# Reshaping a minibinder for bacterial acylphosphatase

The target is a bacterial acylphosphatase, and the binder is a 66-residue minibinder. Every structure and binding effect described here is predicted rather than measured.

Target sequence: MAESLHCYVSGLVQGVCFRAYTQEKARQLGLSGYVRNLADGRVEVLASGDPAQLAELRQWLHQGPPAARVEQVDCQQSEEQPSGGFVVK

Starting design: SRQEHFEQKAKLFIFLRKKYKNLDSKLLTSILEELEDIMAKKPYTMEEVDKMFQEKAKKKLKKMNQ

Two binder helices meet the target. On the first, R2, F6 and A10 face a target helix carrying A20, Y21 and E24, while F13 and R17 reach the target loop from L12 to C17. On the second, L32, E33 and E36 line that same loop, and E33, E36 and D37 form salt bridges with target R19.

## 1. F6L + E33N

The predicted effect of F6L + E33N on binding is strongly favorable. Leucine keeps phenylalanine's contacts with target A20, Y21 and E24. Asparagine gives up the salt bridge to target R19, but keeps hydrogen bonds to N37 and the G15 backbone and adds one to Q14. Either replacement could be responsible, and both carry forward.

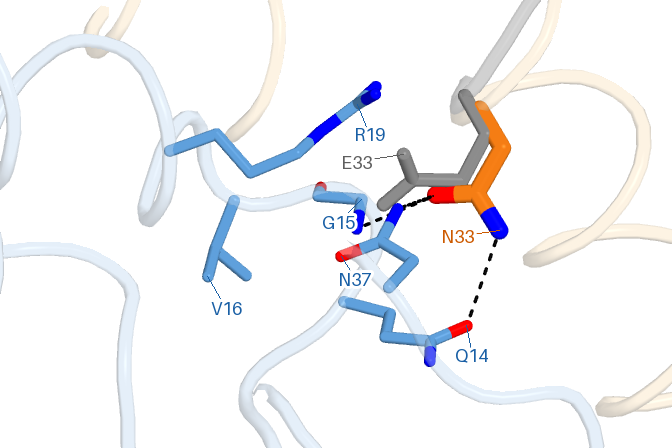
E33N beside target Q14, G15, R19 and N37, with the old side chain gray, the new one orange and target residues blue. These views use one predicted model apiece and draw its polar contacts as dashes; only those that persist from model to model count as bonds in the text.

## 2. L6Y

With L6Y, predicted binding weakens sharply. Tyrosine touches the same target residues as leucine, so the contacts don't explain the drop. A bulky ring may fit this stretch of helix less comfortably. Leucine stays.

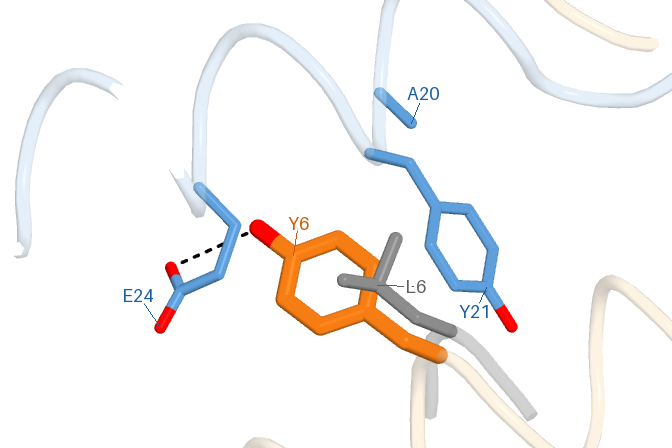
L6Y beside target A20, Y21 and E24.

## 3. F13L + D37L

Within the binder, F13L + D37L decreases modelled affinity. L13 still rests on target C17 and trades G15 for V16. Uncharged L37 loses the salt bridge to target R19, a plausible cost, though the two replacements can't be separated here. Neither is kept.

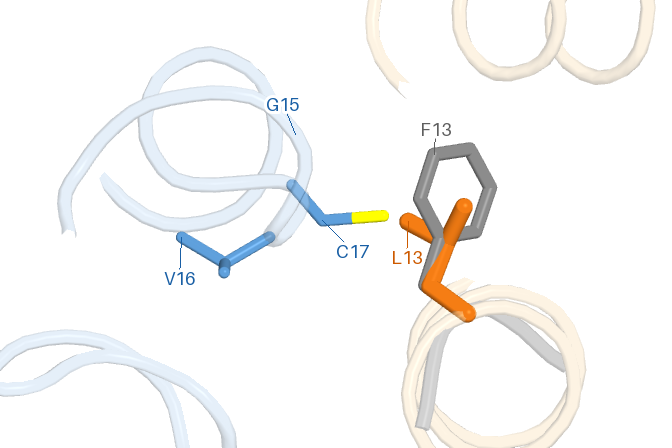
F13L beside target G15, V16 and C17.

## 4. E36D

Engagement of the target by the E36D variant is predicted to wane. Aspartate keeps the salt bridge to target R19 but, one carbon shorter, no longer lies against C17. Reach appears to matter as well as charge, and glutamate stays.

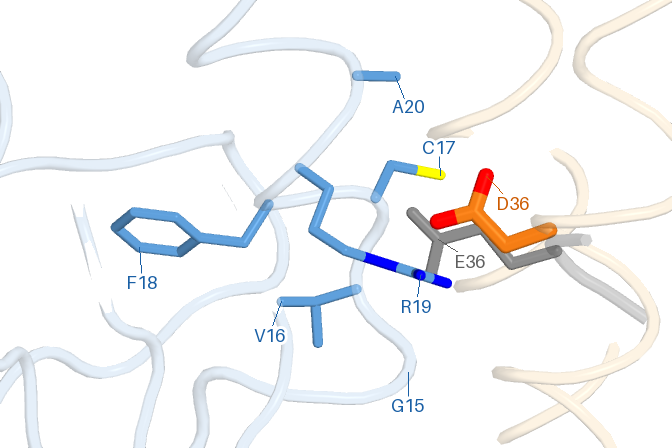
E36D beside target residues G15 through A20.

## 5. R17A + E36R

For R17A + E36R, the computed effect on binding is strongly unfavorable, and the binder cannot be placed reliably. Alanine cannot make binder R17's hydrogen bonds to the backbone of target Q14 and G15. Arginine at 36 would bring a positive charge toward target R19. Either could do the damage.

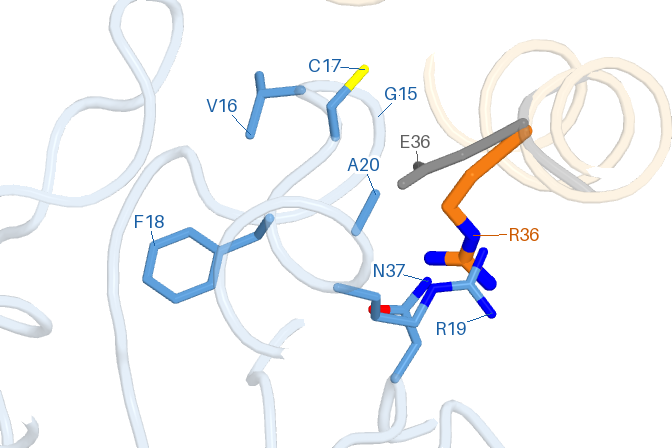
E36R, laid onto the earlier design's pose, beside target G15 through A20 and N37.

## 6. I14V + D37N

With I14V + D37N, binding is expected to weaken. The shorter valine only grazes target A67, where isoleucine makes real contact, and neutral asparagine turns the salt bridge with target R19 into a hydrogen bond. Both losses may contribute, and the pair is dropped.

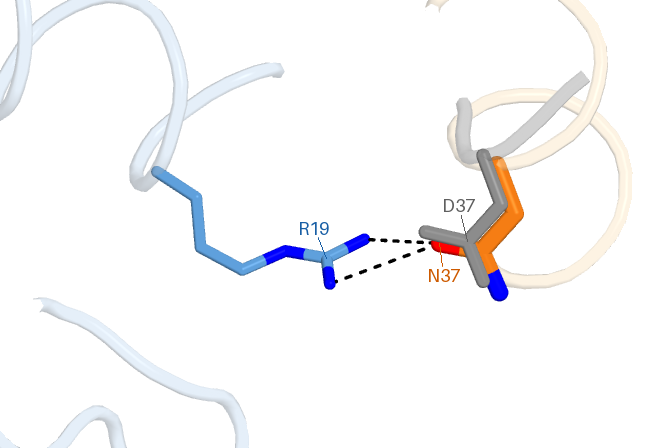
D37N beside target R19.

## 7. E7H

The E7H replacement leaves the binder's predicted affinity about the same. On the first helix, histidine settles against target Y21, which glutamate hardly reaches. The added contact brings no clear benefit, so E7 stays.

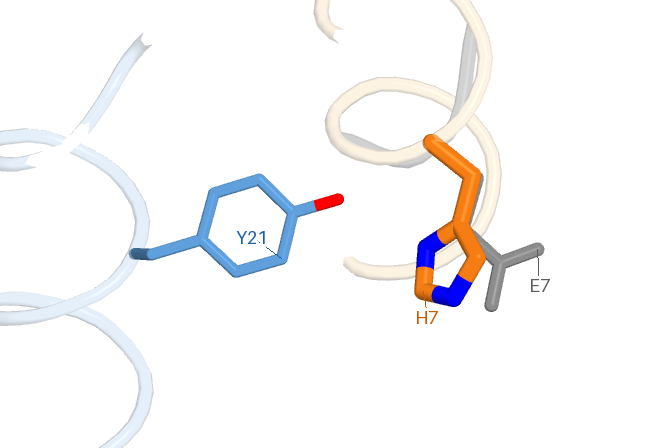
E7H beside target Y21.

## 8. K9D + N33Y

Target engagement by K9D + N33Y falls steeply in the prediction, with no dependable bound arrangement. Tyrosine may be too large for the spot where binder N33 hydrogen-bonds to target Q14, G15 and N37. However, K9D also reverses a charge near target C17, so the cause is unresolved.

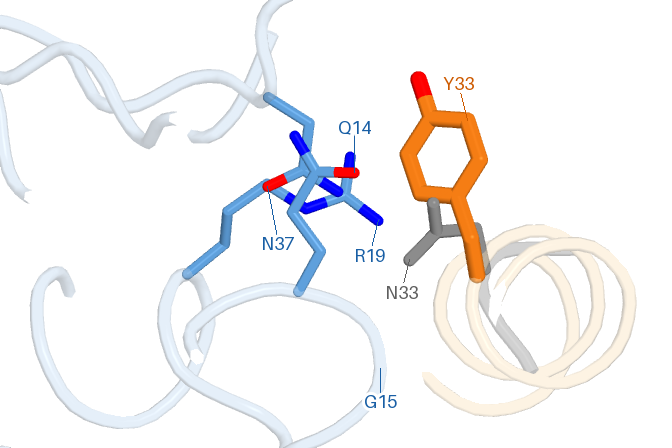
N33Y beside target Q14, G15, R19 and N37.

## 9. L6D + R17Q

L6D + R17Q has a very unfavorable modelled effect on binding and leaves the binder's placement uncertain. Aspartate puts a charge where leucine covers target A20, Y21 and E24. Glutamine, shorter than arginine, may fall short of the backbone of target Q14 and G15.

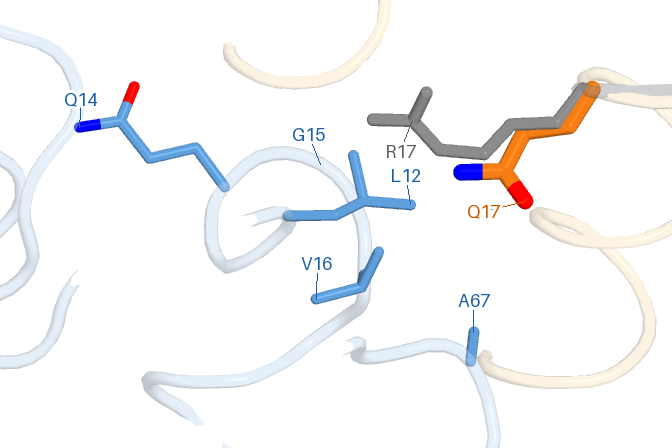
R17Q, laid onto the earlier design's pose, beside target L12, Q14, G15, V16 and A67.

## 10. L6E

With L6E alone, predicted binding weakens greatly, and again no convincing complex emerges. Glutamate is probably a poor cover for target A20 and Y21, and target E24 may repel it. The best design so far remains design 1.

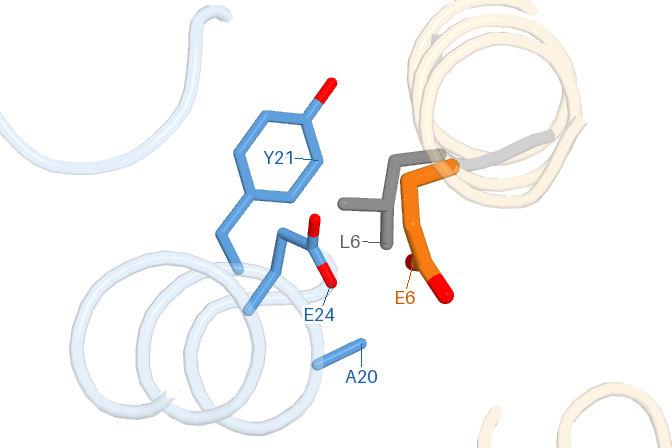
L6E beside target A20, Y21 and E24.

## 11. R2P

Near the binder's N-terminus, R2P has little effect on computed affinity. Proline loses the salt bridge to target E24, but also removes a positive charge close to target R27. These effects may cancel, or both may be small. R2 stays.

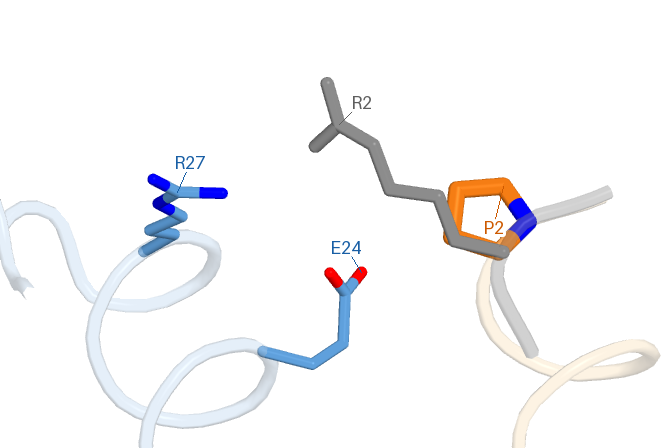
R2P beside target E24 and R27.

## 12. F13V

Engagement of the target by the F13V variant is predicted to strengthen. Valine keeps contact with target C17 and lets go of G15. Binder E36 now lies against target G15 and hydrogen-bonds to the V16 backbone, while binder R2 gains contact with target R27. Removing the ring may let the glutamate settle closer to the loop. F13V carries forward.

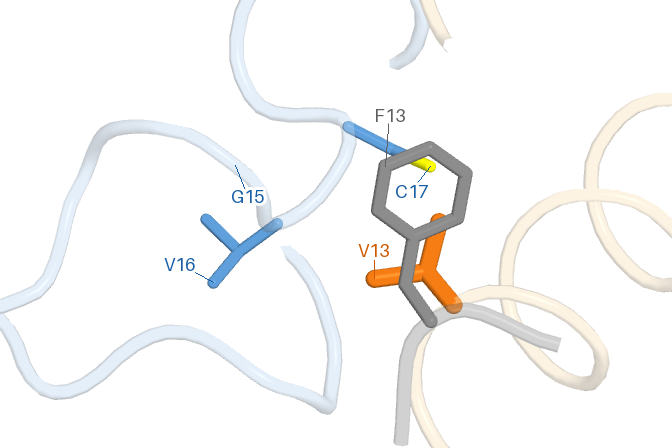
F13V beside target G15, V16 and C17.

## 13. L32N

The predicted effect of L32N on binding is favorable. Asparagine keeps leucine's contact with target G15 and adds a hydrogen bond to its backbone. Glycine has no side chain to shield that backbone, which likely suits a small polar partner. Nearby, binder R17 gains contact with target L12 but loses its bond to Q14, and binder N33 gains a hydrogen bond with target R19. L32N joins the best design so far.

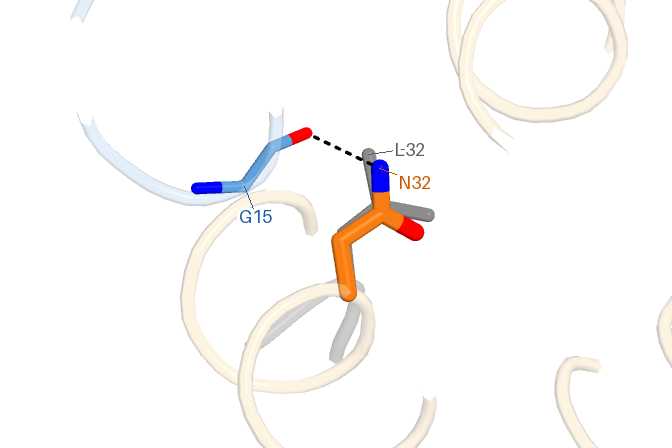
L32N beside target G15.

## 14. N32Y

With N32Y, modelled binding weakens sharply. Tyrosine still touches target G15 but loses the hydrogen bond. Binder V13 also parts from target V16 and C17, and binder R17 from target L12, suggesting that the ring pries the first helix off the loop.

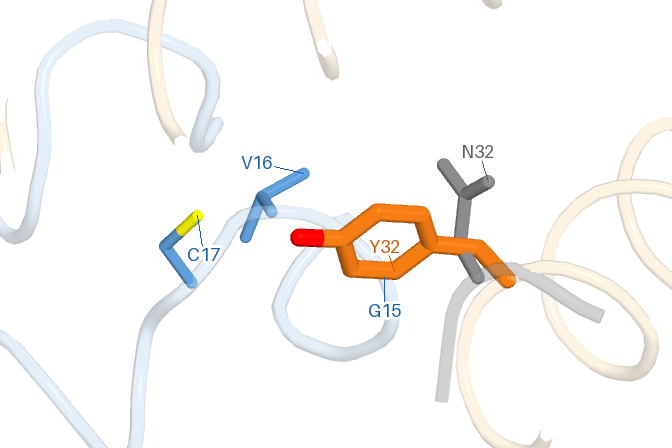
N32Y beside target G15, V16 and C17.

## 15. A10E

In the binder's first helix, A10E decreases predicted affinity. Alanine touches only target Y21, whereas glutamate also reaches P66 and A67 and hydrogen-bonds to Y21 and the A67 backbone. Partly burying a charge may cost more than those contacts repay. Alanine stays.

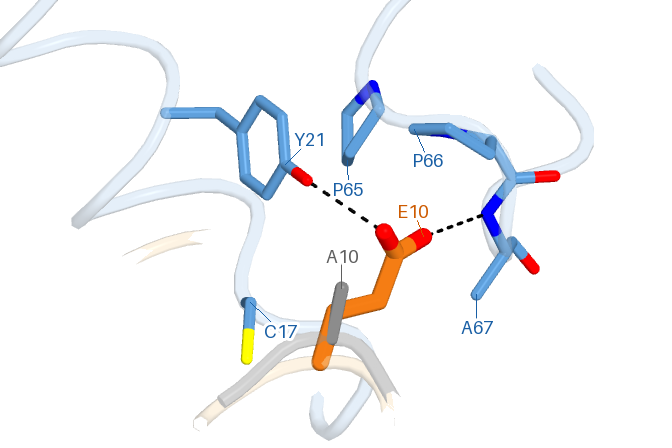
A10E beside target C17, Y21, P65, P66 and A67.

## 16. N33S + E36D

Computed engagement by the N33S + E36D variant drops steeply. Serine keeps the bond to the target G15 backbone but loses those to Q14, R19 and N37. Aspartate holds only the target C17 backbone, without the R19 salt bridge. Shortening both side chains seems to unravel the polar network.

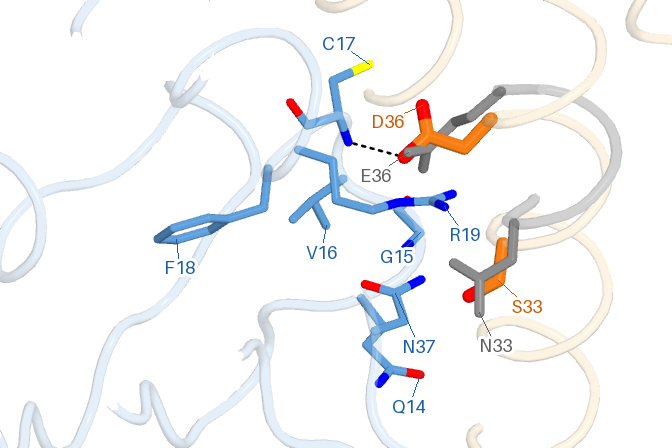
N33S and E36D beside target Q14 through R19 and N37.

## 17. K9I

For K9I, the expected effect on binding is strongly unfavorable. Lysine only brushes target C17 and A20, while isoleucine sits against C17, so the contacts offer no clear explanation. Lysine's charge or flexibility may matter, and it stays.

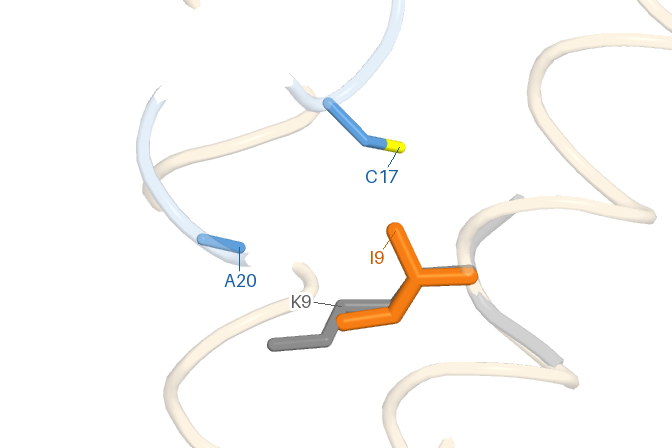
K9I beside target C17 and A20.

## 18. E7M + N32A

With E7M + N32A, predicted binding weakens. Methionine, like glutamate, scarcely meets target Y21. Alanine touches target G15 but loses asparagine's hydrogen bond to it. That loss is the likelier cause, though this design doesn't isolate it.

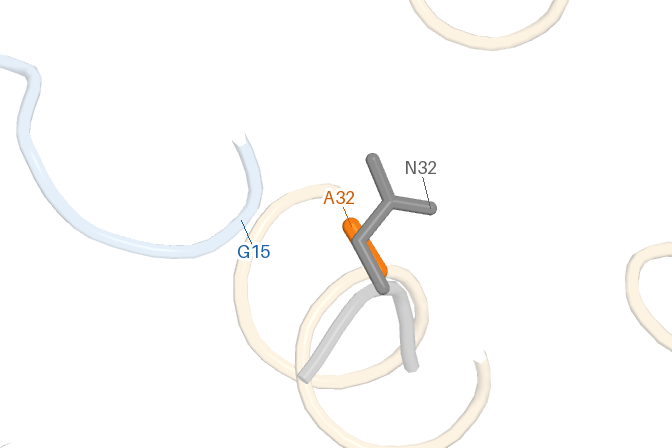
N32A beside target G15.

## 19. E36V

In the binder's second helix, E36V greatly decreases modelled affinity. Valine can form neither the salt bridge to target R19 nor the hydrogen bonds to the V16 and C17 backbone. Binder V13 also loses its hold on the loop, suggesting that the glutamate helps seat its neighbors.

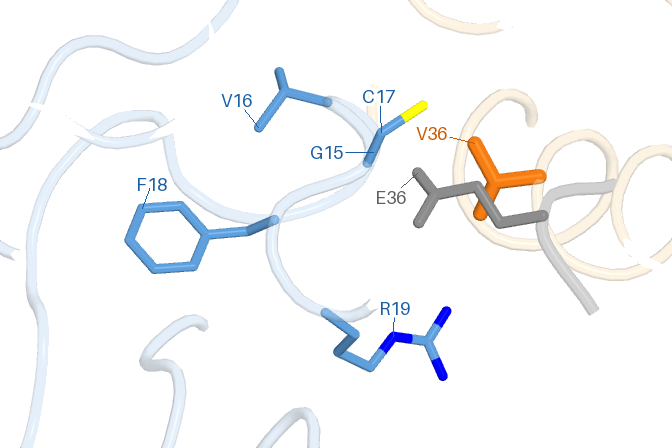
E36V beside target residues G15 through R19.

## What this target wants

The best design overall is design 13, which carries F6L + F13V + L32N + E33N. It is predicted to bind far better than the start, with a confidently modelled interface.

Final design: SRQEHLEQKAKLVIFLRKKYKNLDSKLLTSINNELEDIMAKKPYTMEEVDKMFQEKAKKKLKKMNQ

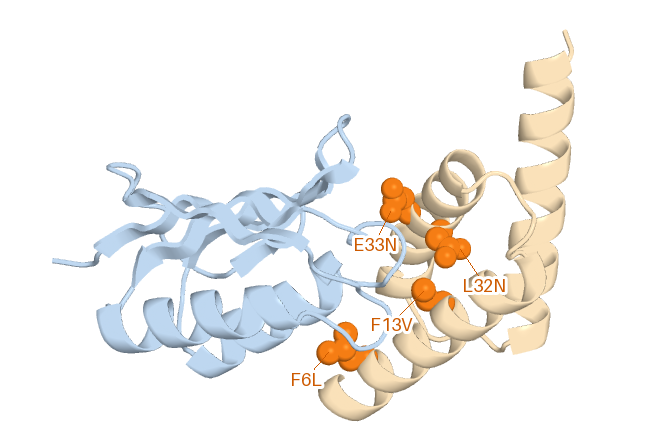
The final complex, with the target pale blue, the binder pale orange and side chains that differ from the start as orange spheres.

The predictions favor a binder that offers polar partners to the target's Q14 to C17 loop and to R19. Glutamate at binder position 36 has both the charge and the reach, and it outperforms aspartate and valine. Asparagine at 32 bonds to the target G15 backbone. Binder N33, R17 and D37 complete the network, though each is only ever changed alongside another residue.

For packing, the predictions favor modest nonpolar side chains: leucine at binder position 6 against target A20, Y21 and E24, alanine at 10 against Y21, and valine at 13 against V16 and C17, with binder I14 retained beside target A67. They also prefer lysine at binder position 9, for unclear reasons, while R2P and E7H are tolerated.

They disfavor acids at binder positions 6 and 10, tyrosine at 6 and 32, and shorter side chains at 36. Extra contact alone is a poor guide to predicted binding, as A10E and K9I show: a side chain's size and chemistry also have to suit the surface it meets.